# A nanobody on the helices of a tautomerase

The surface this nanobody covers is formed mainly by two helices and an adjoining loop of a tautomerase from Pseudomonadota. It mixes small, nonpolar side chains with glutamines, glutamates and lysine.

Target sequence: MPLMKIHVLKGRTSAEIEQLLDGIHQAMVTAFKVPERDLYQILNEHEPAHFRALDTGLDIPRTDKFIMVEVVTRPRSQTEKIQFYEGLCQVLHERCDIGSSDVMISMVENTDEDWSFGLGRAQFLLGDLATHRPGK

Starting nanobody: QVQLQESGGGLVQAGGSLRLSCVASGRPVSTLRTVWFRQAPGKERKFVAAISKYSIFYAESVKGRFTISRDNAKNTVHLQMNSLKPEDTAVYYCHSLDFVLMGEYWGKGTQVTVSS

In silico complex, binder last:
């Protein structure tokens, strides 16, 4: 189960935002093999003065299409993470015309005990969701 | 839809070599991330190597011994396995994801047996 926090510059239309969020979900479901109903996305639109990025010295050109994706997730294998990085770039290019030079991703790993989806329950600890594969 | 077929497995003595092939149909391998996994009896599948247009990665246990490559003309990914050890004995699977159709594809596997 990932929580997705998406940071973009202001300026996209509502339709462009829907394509972006749908594309991120498509890549996440495919890479991590989670149910399509595992959907938690927070979109943050920023003024340029509040959204600063360089290239980490890697000579990666950024445009005003630049996005940052923070992912909070239970453990995922190195293979699954790399599949997500590459798959997200593919989907965002095809659906949103966002180049891979404009996609920055960072992951934060947590565990089963760090989730409550509602009702005050720790659903992973209580076995409400224990039948599905955590990321391998 | 993508279909994957492995070949090239067999019995080999320790120190020997084998070359595995994964032939894809339905999509060009140049547009895929192709991953080799292996599974010993009673064990979970483990990552071996991967190739895409972005990168090549190897598991630490196979670095320097295995080489993954892509032949776009034959729509094939190869795994060249040198300096084989008994612990390399497993069924080897090729794998890919289709991010457009949200599909997961596996070959049927090819057995590699390394005798001491």
């Amino acid at each position: 189960m990932p929580l997705m926090k998406i940071h973009v510059l202001k300026g996209r239309t509502s339709a462009e935002i829907e394509q972006l969020l749908d594309g991120i979900h498509q890549a996440m479901v495919t890479a991590f093999k989670v149910p399509e109903r595992d959907l938690y996305q927070i979109l943050n639109e920023h003024e340029p003065a509040h959204f600063r990025a360089l290239d980490t010295g890697l000579d990666i050109p950024r445009t005003d299409k630049f996005i940052m994706v923070e992912v909070v997730t239970r453990p995922r294998s190195q293979t699954e993470k790399i599949q997500f990085y590459e798959g997200l770039c593919q989907v965002l290019h095809e659906r949103c015309d966002i180049g891979s030079s404009d996609v920055m991703i960072s992951m934060v790993e947590n565990t089963d005990e760090d989730w409550s989806f509602g009702l005050g329950r720790a659903q992973f600890l209580l076995g409400d969701l224990a039948t599905h594969r955590p990321g391998k | 839809q993508v279909q994957l077929q492995e070949s090239g497995g067999g019995l080999v003595q320790a120190g020997g070599s084998l070359r595995l092939s994964c032939v894809a149909s339905g999509r060009p391998v140049s547009t895929l991330r192709t991953v080799w996994f292996r599974q010993a009896p009673g064990k979970e599948r483990k990552f071996v190597a991967a190739i895409s247009k972005y990168s090549i990665f190897y598991a630490e246990s196979v670095k320097g011994r295995f080489t993954i490559s892509r032949d776009n003309a034959k729509n094939t990914v190869h795994l060249q396995m040198n300096s084989l050890k008994p612990e390399d004995t497993a069924v080897y699977y090729c794998h890919s994801l289709d991010f457009v159709l949200m599909g997961e594809y596996w070959g049927k596997g090819t057995q590699v047996t390394v005798s001491s």

All structures and outcomes here come from computation, not experiment. Numbering runs sequentially along each chain and follows no antibody scheme. Each variant is built from and compared with the reference, the best design so far.

## The CDR loops along the helices

Would S52T, F57V and V100L leave the nanobody binding any differently from the starting design?

Prediction: Yes, far more weakly. In the reference, binder Ser52 hydrogen-bonds to target Glu86, binder Phe57 rests on target Ile82, and binder Val100 only grazes the surface. The variant cannot be placed reliably, so its contacts cannot identify a culprit.

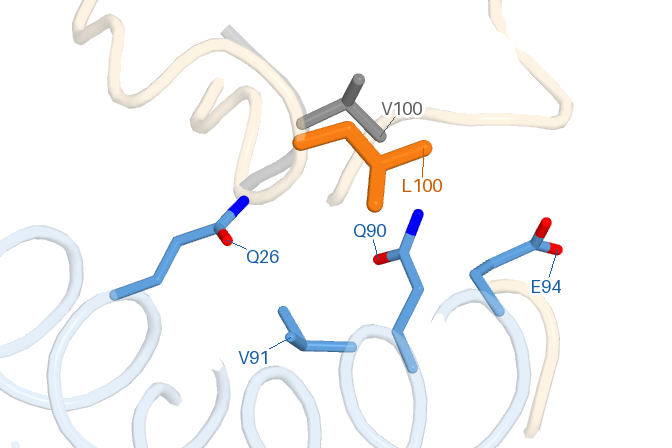
V100L is shown with the old side chain gray, the new one orange, and target Gln26, Gln90, Val91 and Glu94 blue. Each close-up shows one of several predicted models, with close polar atoms joined by dashes; the discussion ignores those that don't recur across predictions.

Is the binder improved by R33F, Y54W and F99L?

Prediction: It appears not; binding worsens sharply. In the reference, binder Arg33 forms a salt bridge with target Glu86, which binder Tyr54 also touches. Binder Phe99 nestles among target Ala27, Thr30, Ala31, Gln83, Gly87 and Val91. With all three replaced, no dependable complex emerges.

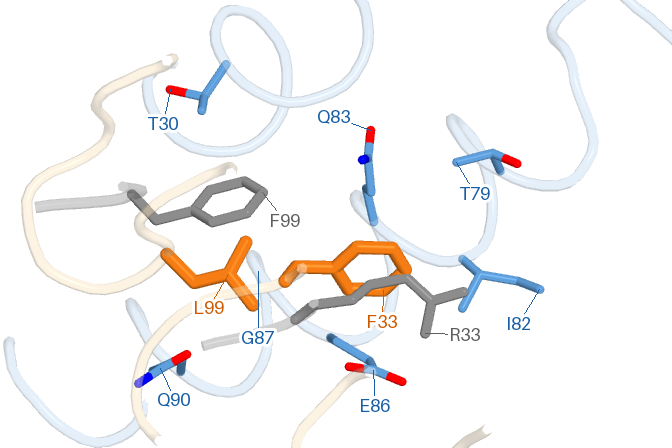
F99L and R33F appear beside target Thr30, Gln83, Glu86 and Gly87.

Is binding increased, decreased or unchanged by T31L, S52K and Y54F?

Prediction: Greatly decreased. Binder Thr31 only brushes target Gln90 in the reference, while binder Ser52 and Tyr54 meet target Glu86. Lysine could in principle pair with that glutamate, but the variant's position is too uncertain to show any contacts.

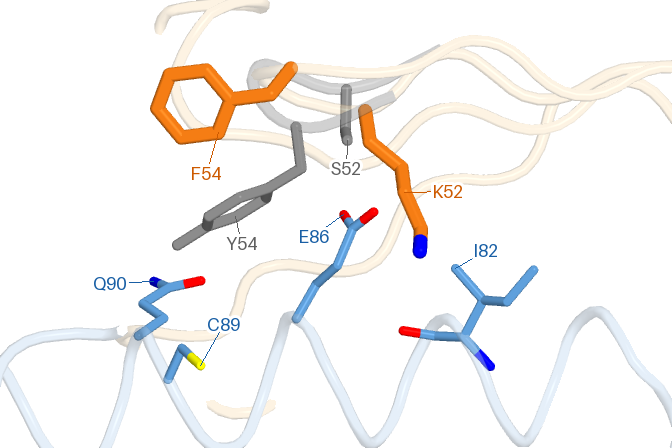
Y54F and S52K are overlaid on the reference pose near target Ile82, Glu86, Cys89 and Gln90.

Would R33Y, S52N and F57N tighten or loosen the grip on the target?

Prediction: Loosen it considerably. These edits replace two partners of target Glu86 and the ring covering target Ile82. No convincing arrangement results, and the individual effects cannot be separated.

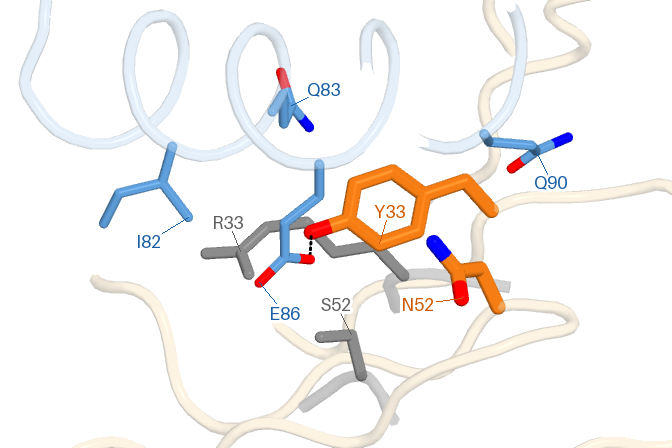
R33Y and S52N are drawn with target Ile82, Gln83, Glu86 and Gln90.

Would V35T, V100L and E104D change how strongly the nanobody binds?

Prediction: Yes, it binds more strongly. Where valine hardly reached, binder Leu100 lies against target Gln90, Val91 and Glu94, and its backbone hydrogen-bonds to target Gln26 and Arg95. Binder Asp104 keeps the salt bridge to target Lys33, while binder residue 35 loses touch with target Thr79. Leucine's longer reach may explain the gain, though it is not tested alone. All three edits enter the reference.

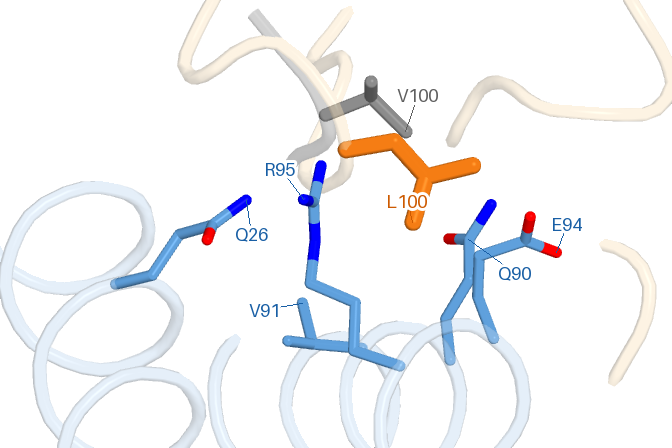
V100L is shown among target Gln26, Gln90, Val91, Glu94 and Arg95.

## CDR2 and the middle of CDR3

Do S52Y, F99Y and L100V improve the binder?

Prediction: It appears not; binding is much worse. The edits enlarge the serine facing target Glu86, add a hydroxyl to the ring between the helices, and shorten the side chain on target Val91. The model finds no trustworthy fit for this combination.

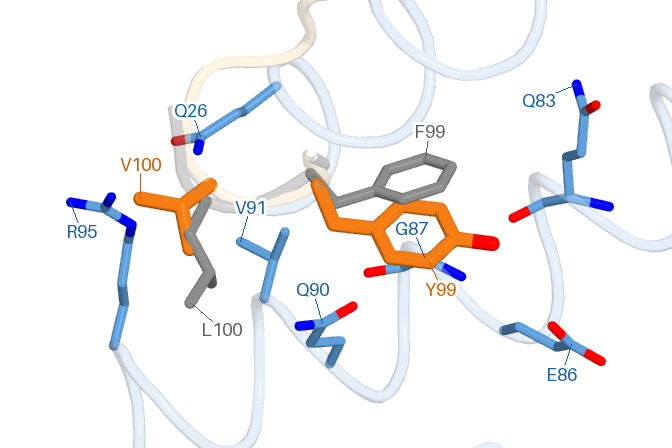
F99Y and L100V are laid onto the reference pose near target Gln26, Gly87, Gln90 and Val91.

Does S52T alone leave binding increased, decreased or unchanged?

Prediction: Decreased, by a wide margin. Threonine retains a hydroxyl like the one binder Ser52 offers target Glu86, yet the nanobody has no reliable placement. The extra methyl group may crowd the site or turn that hydroxyl away.

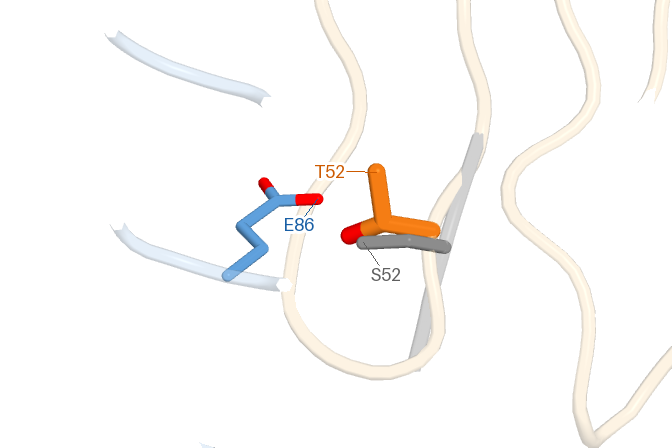
S52T is overlaid on the reference pose beside target Glu86.

Would Y54K, L97E and F99Q tighten or loosen the hold?

Prediction: Loosen it greatly. In the reference, these binder residues cover helical positions including target Thr30, Gln83 and Glu86. The variant sits differently: its Lys54 meets target Glu94 and Asp97, its Glu97 bonds to target Ser100 and Ser101, and its Gln99 to target His93. These polar contacts apparently fail to make up for the original packing.

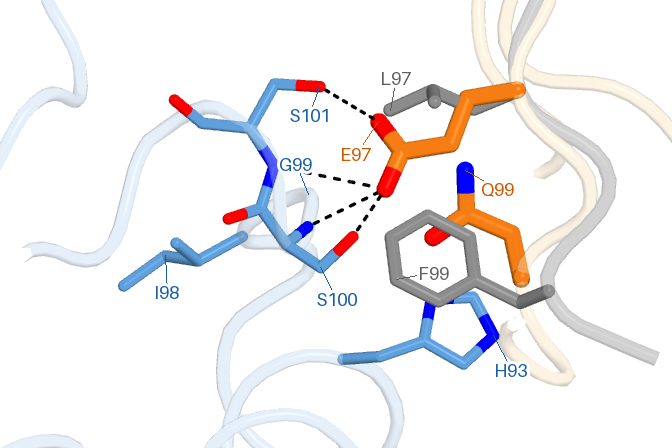
F99Q and L97E appear near target His93, Gly99, Ser100 and Ser101, with the reference binder laid onto the variant's pose.

Would F99R make the nanobody bind any differently from the reference?

Prediction: Yes, much more weakly. Binder Phe99 lies against target Ala27, Thr30, Ala31, Gln83 and Gly87, whereas arginine yields no credible complex. This uncharged patch probably cannot compensate for burying a charge.

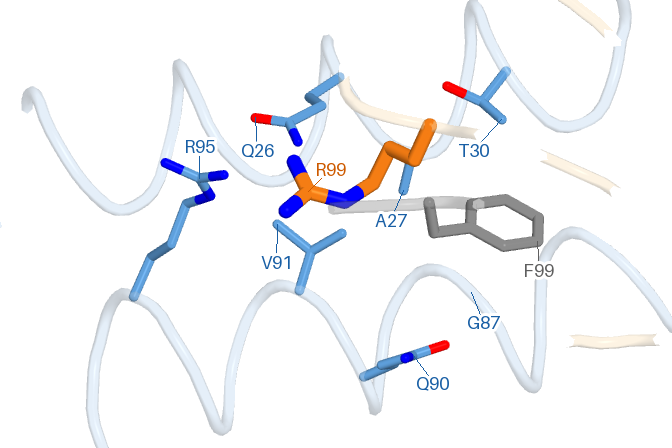
F99R is laid onto the reference pose among target Ala27, Thr30, Gly87 and Val91.

Is the binder improved by H95Q, L97N and F99K?

Prediction: It appears not; binding falls steeply. In the reference, binder His95 scarcely reaches target Lys33, while binder Leu97 and Phe99 both lean on target Gln83. The variant's placement is unresolved. A charge at binder position 99 is again a plausible cause, though the other edits may contribute.

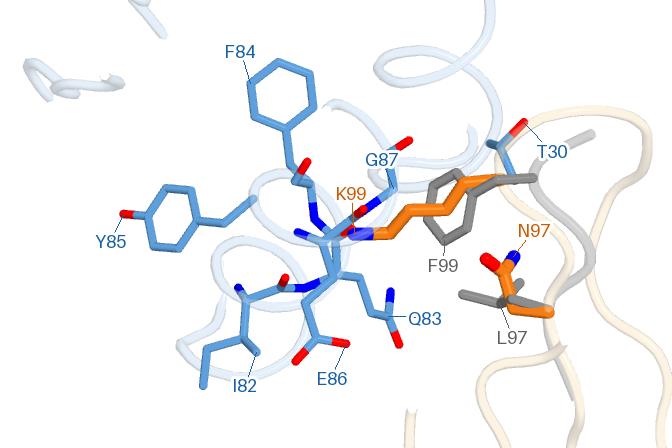
F99K and L97N are superimposed on the reference pose near target Thr30, Gln83 and Gly87.

Is binding increased, decreased or unchanged by S52N?

Prediction: Strongly decreased. Asparagine can donate hydrogen bonds, as binder Ser52 does to target Glu86, but no dependable structure results. Together with S52T, this suggests that serine's small size and geometry matter.

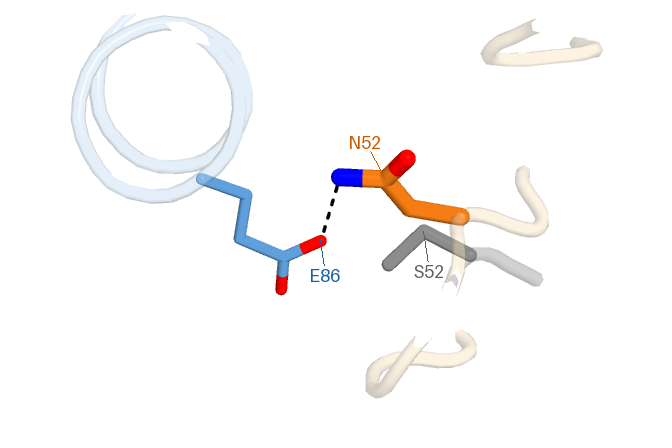
S52N is shown next to target Glu86.

Would F57S, L97F and F99Y tighten or loosen the grip?

Prediction: Loosen it markedly. The edits remove the ring on target Ile82 and enlarge two side chains touching target Gln83. Crowding is possible, but the variant is placed too uncertainly for contacts to explain the result.

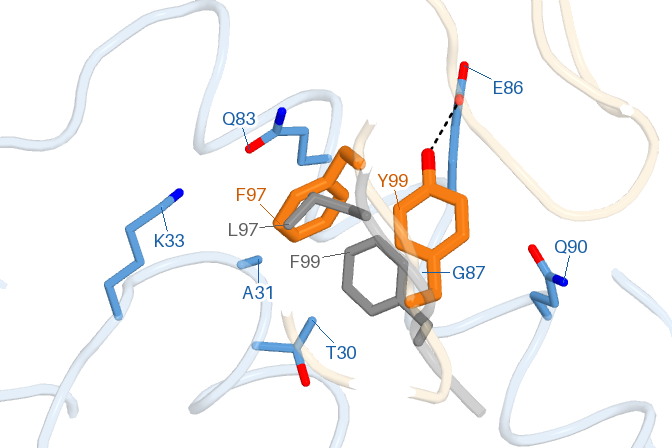
F99Y and L97F are drawn with target Thr30, Ala31, Gln83 and Gly87.

## CDR3 from base to tip, and the neighbouring loops

Would H95E leave the nanobody binding any differently?

Prediction: Yes, more strongly. Histidine only skims target Lys33, whereas binder Glu95 forms a salt bridge with it, and binder Asp104 now packs against the same lysine. A second acidic partner for that positive charge likely accounts for the gain. H95E joins the reference.

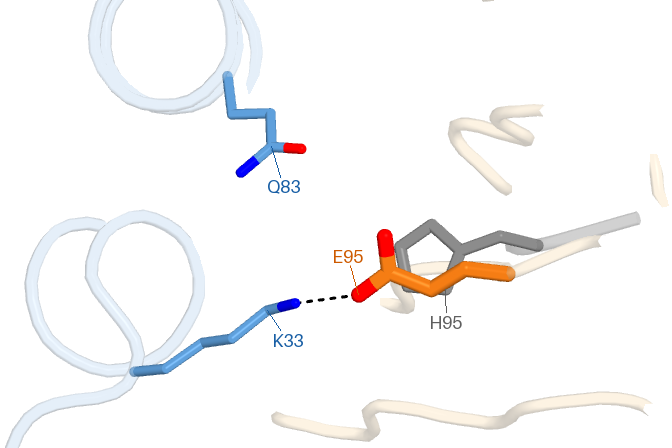
H95E appears with target Lys33 and Gln83.

Do R33F, F57V and D104E improve the binder?

Prediction: It appears so. Binder residue 33 gives up its salt bridge to target Glu86 and spreads a ring across target Gln83, Glu86, Gly87 and Gln90. The backbones of binder Lys53 and Tyr54 now bond to that glutamate, perhaps compensating, and binder Thr35 bonds to target Gln83. Binder Val57 largely withdraws from target Ile82, while binder Glu104 keeps the bridge to target Lys33.

All three edits carry forward, with none isolated as the cause. R33F and F57V each appeared in a much poorer variant earlier, so a combination's result need not apply to each member.

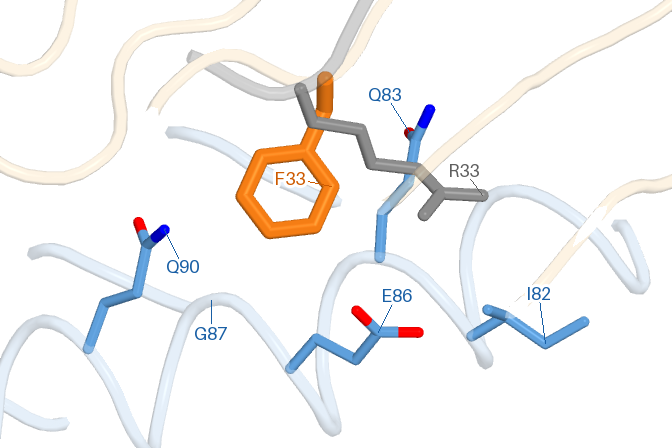
R33F is shown against target Ile82, Gln83, Glu86, Gly87 and Gln90.

Does F99Q leave binding increased, decreased or unchanged?

Prediction: Sharply decreased. Binder Gln99 still touches target Thr30 and Gly87 and bonds to the backbone of target Gln83, but loses the contacts with target Gln26, Ala27 and Ala31. Binder Phe33 also sheds most of its previous contacts. A flexible amide seems a poor substitute for the nonpolar ring.

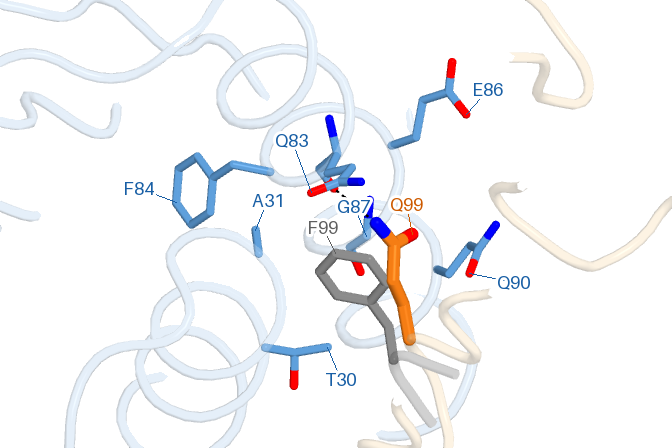
F99Q is drawn among target Thr30, Ala31, Gln83 and Gly87.

Would F33H, K53R and L100T tighten or loosen the hold?

Prediction: Loosen it substantially. Binder His33 keeps contact with target Gln83 and Glu86 but not Gly87 or Gln90, and binder Arg53 preserves the backbone bond to target Glu86. Binder Thr100 gains hydrogen bonds to target Gln90 and Glu94 but stops packing against Gln90 and Val91. Reduced nonpolar coverage at either site could be responsible.

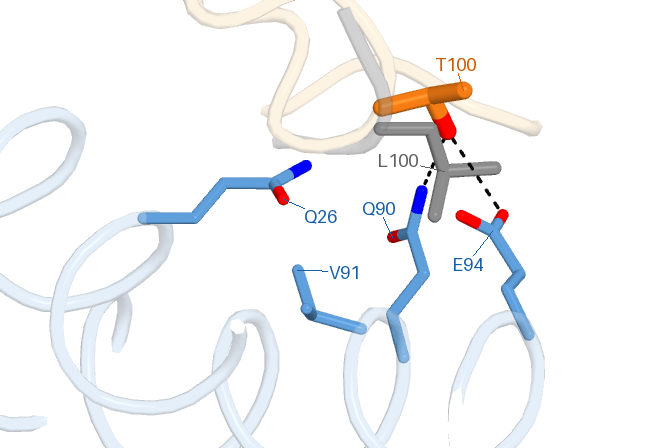
L100T appears beside target Gln26, Gln90, Val91 and Glu94.

## The interface as a whole

The best design carries R33F, V35T, F57V, H95E and V100L, with binder position 104 back at glutamate. It is predicted to bind far better than the start.

Final sequence: QVQLQESGGGLVQAGGSLRLSCVASGRPVSTLFTTWFRQAPGKERKFVAAISKYSIVYAESVKGRFTISRDNAKNTVHLQMNSLKPEDTAVYYCESLDFLLMGEYWGKGTQVTVSS

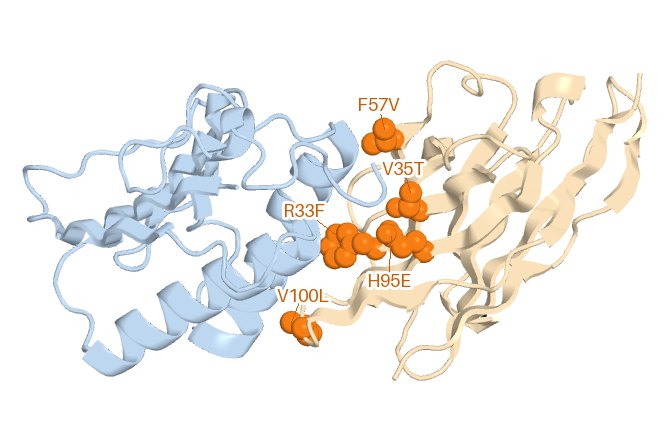
The final complex shows the target in pale blue and the binder in pale orange, with side chains that differ from the start as orange spheres.

What does this target want from a binder?

The predictions favor nonpolar side chains over the helices: binder Phe99 between target Ala27, Ala31 and Gly87, binder Leu100 on target Val91, and binder Phe33 along target Gln83 to Gln90. Support is firmest for Phe99, since the other two arrive alongside further edits.

They also favor suitable partners for the target's charges. Target Glu86 takes hydrogen bonds from binder Ser52, Ser55 and the CDR2 backbone, while target Lys33 pairs with acidic side chains at binder positions 95 and 104.

The predictions argue against enlarging binder Ser52, even to threonine, and against putting a polar or charged side chain in place of binder Phe99. They also disfavor the variants that trade nonpolar packing for extra hydrogen bonds.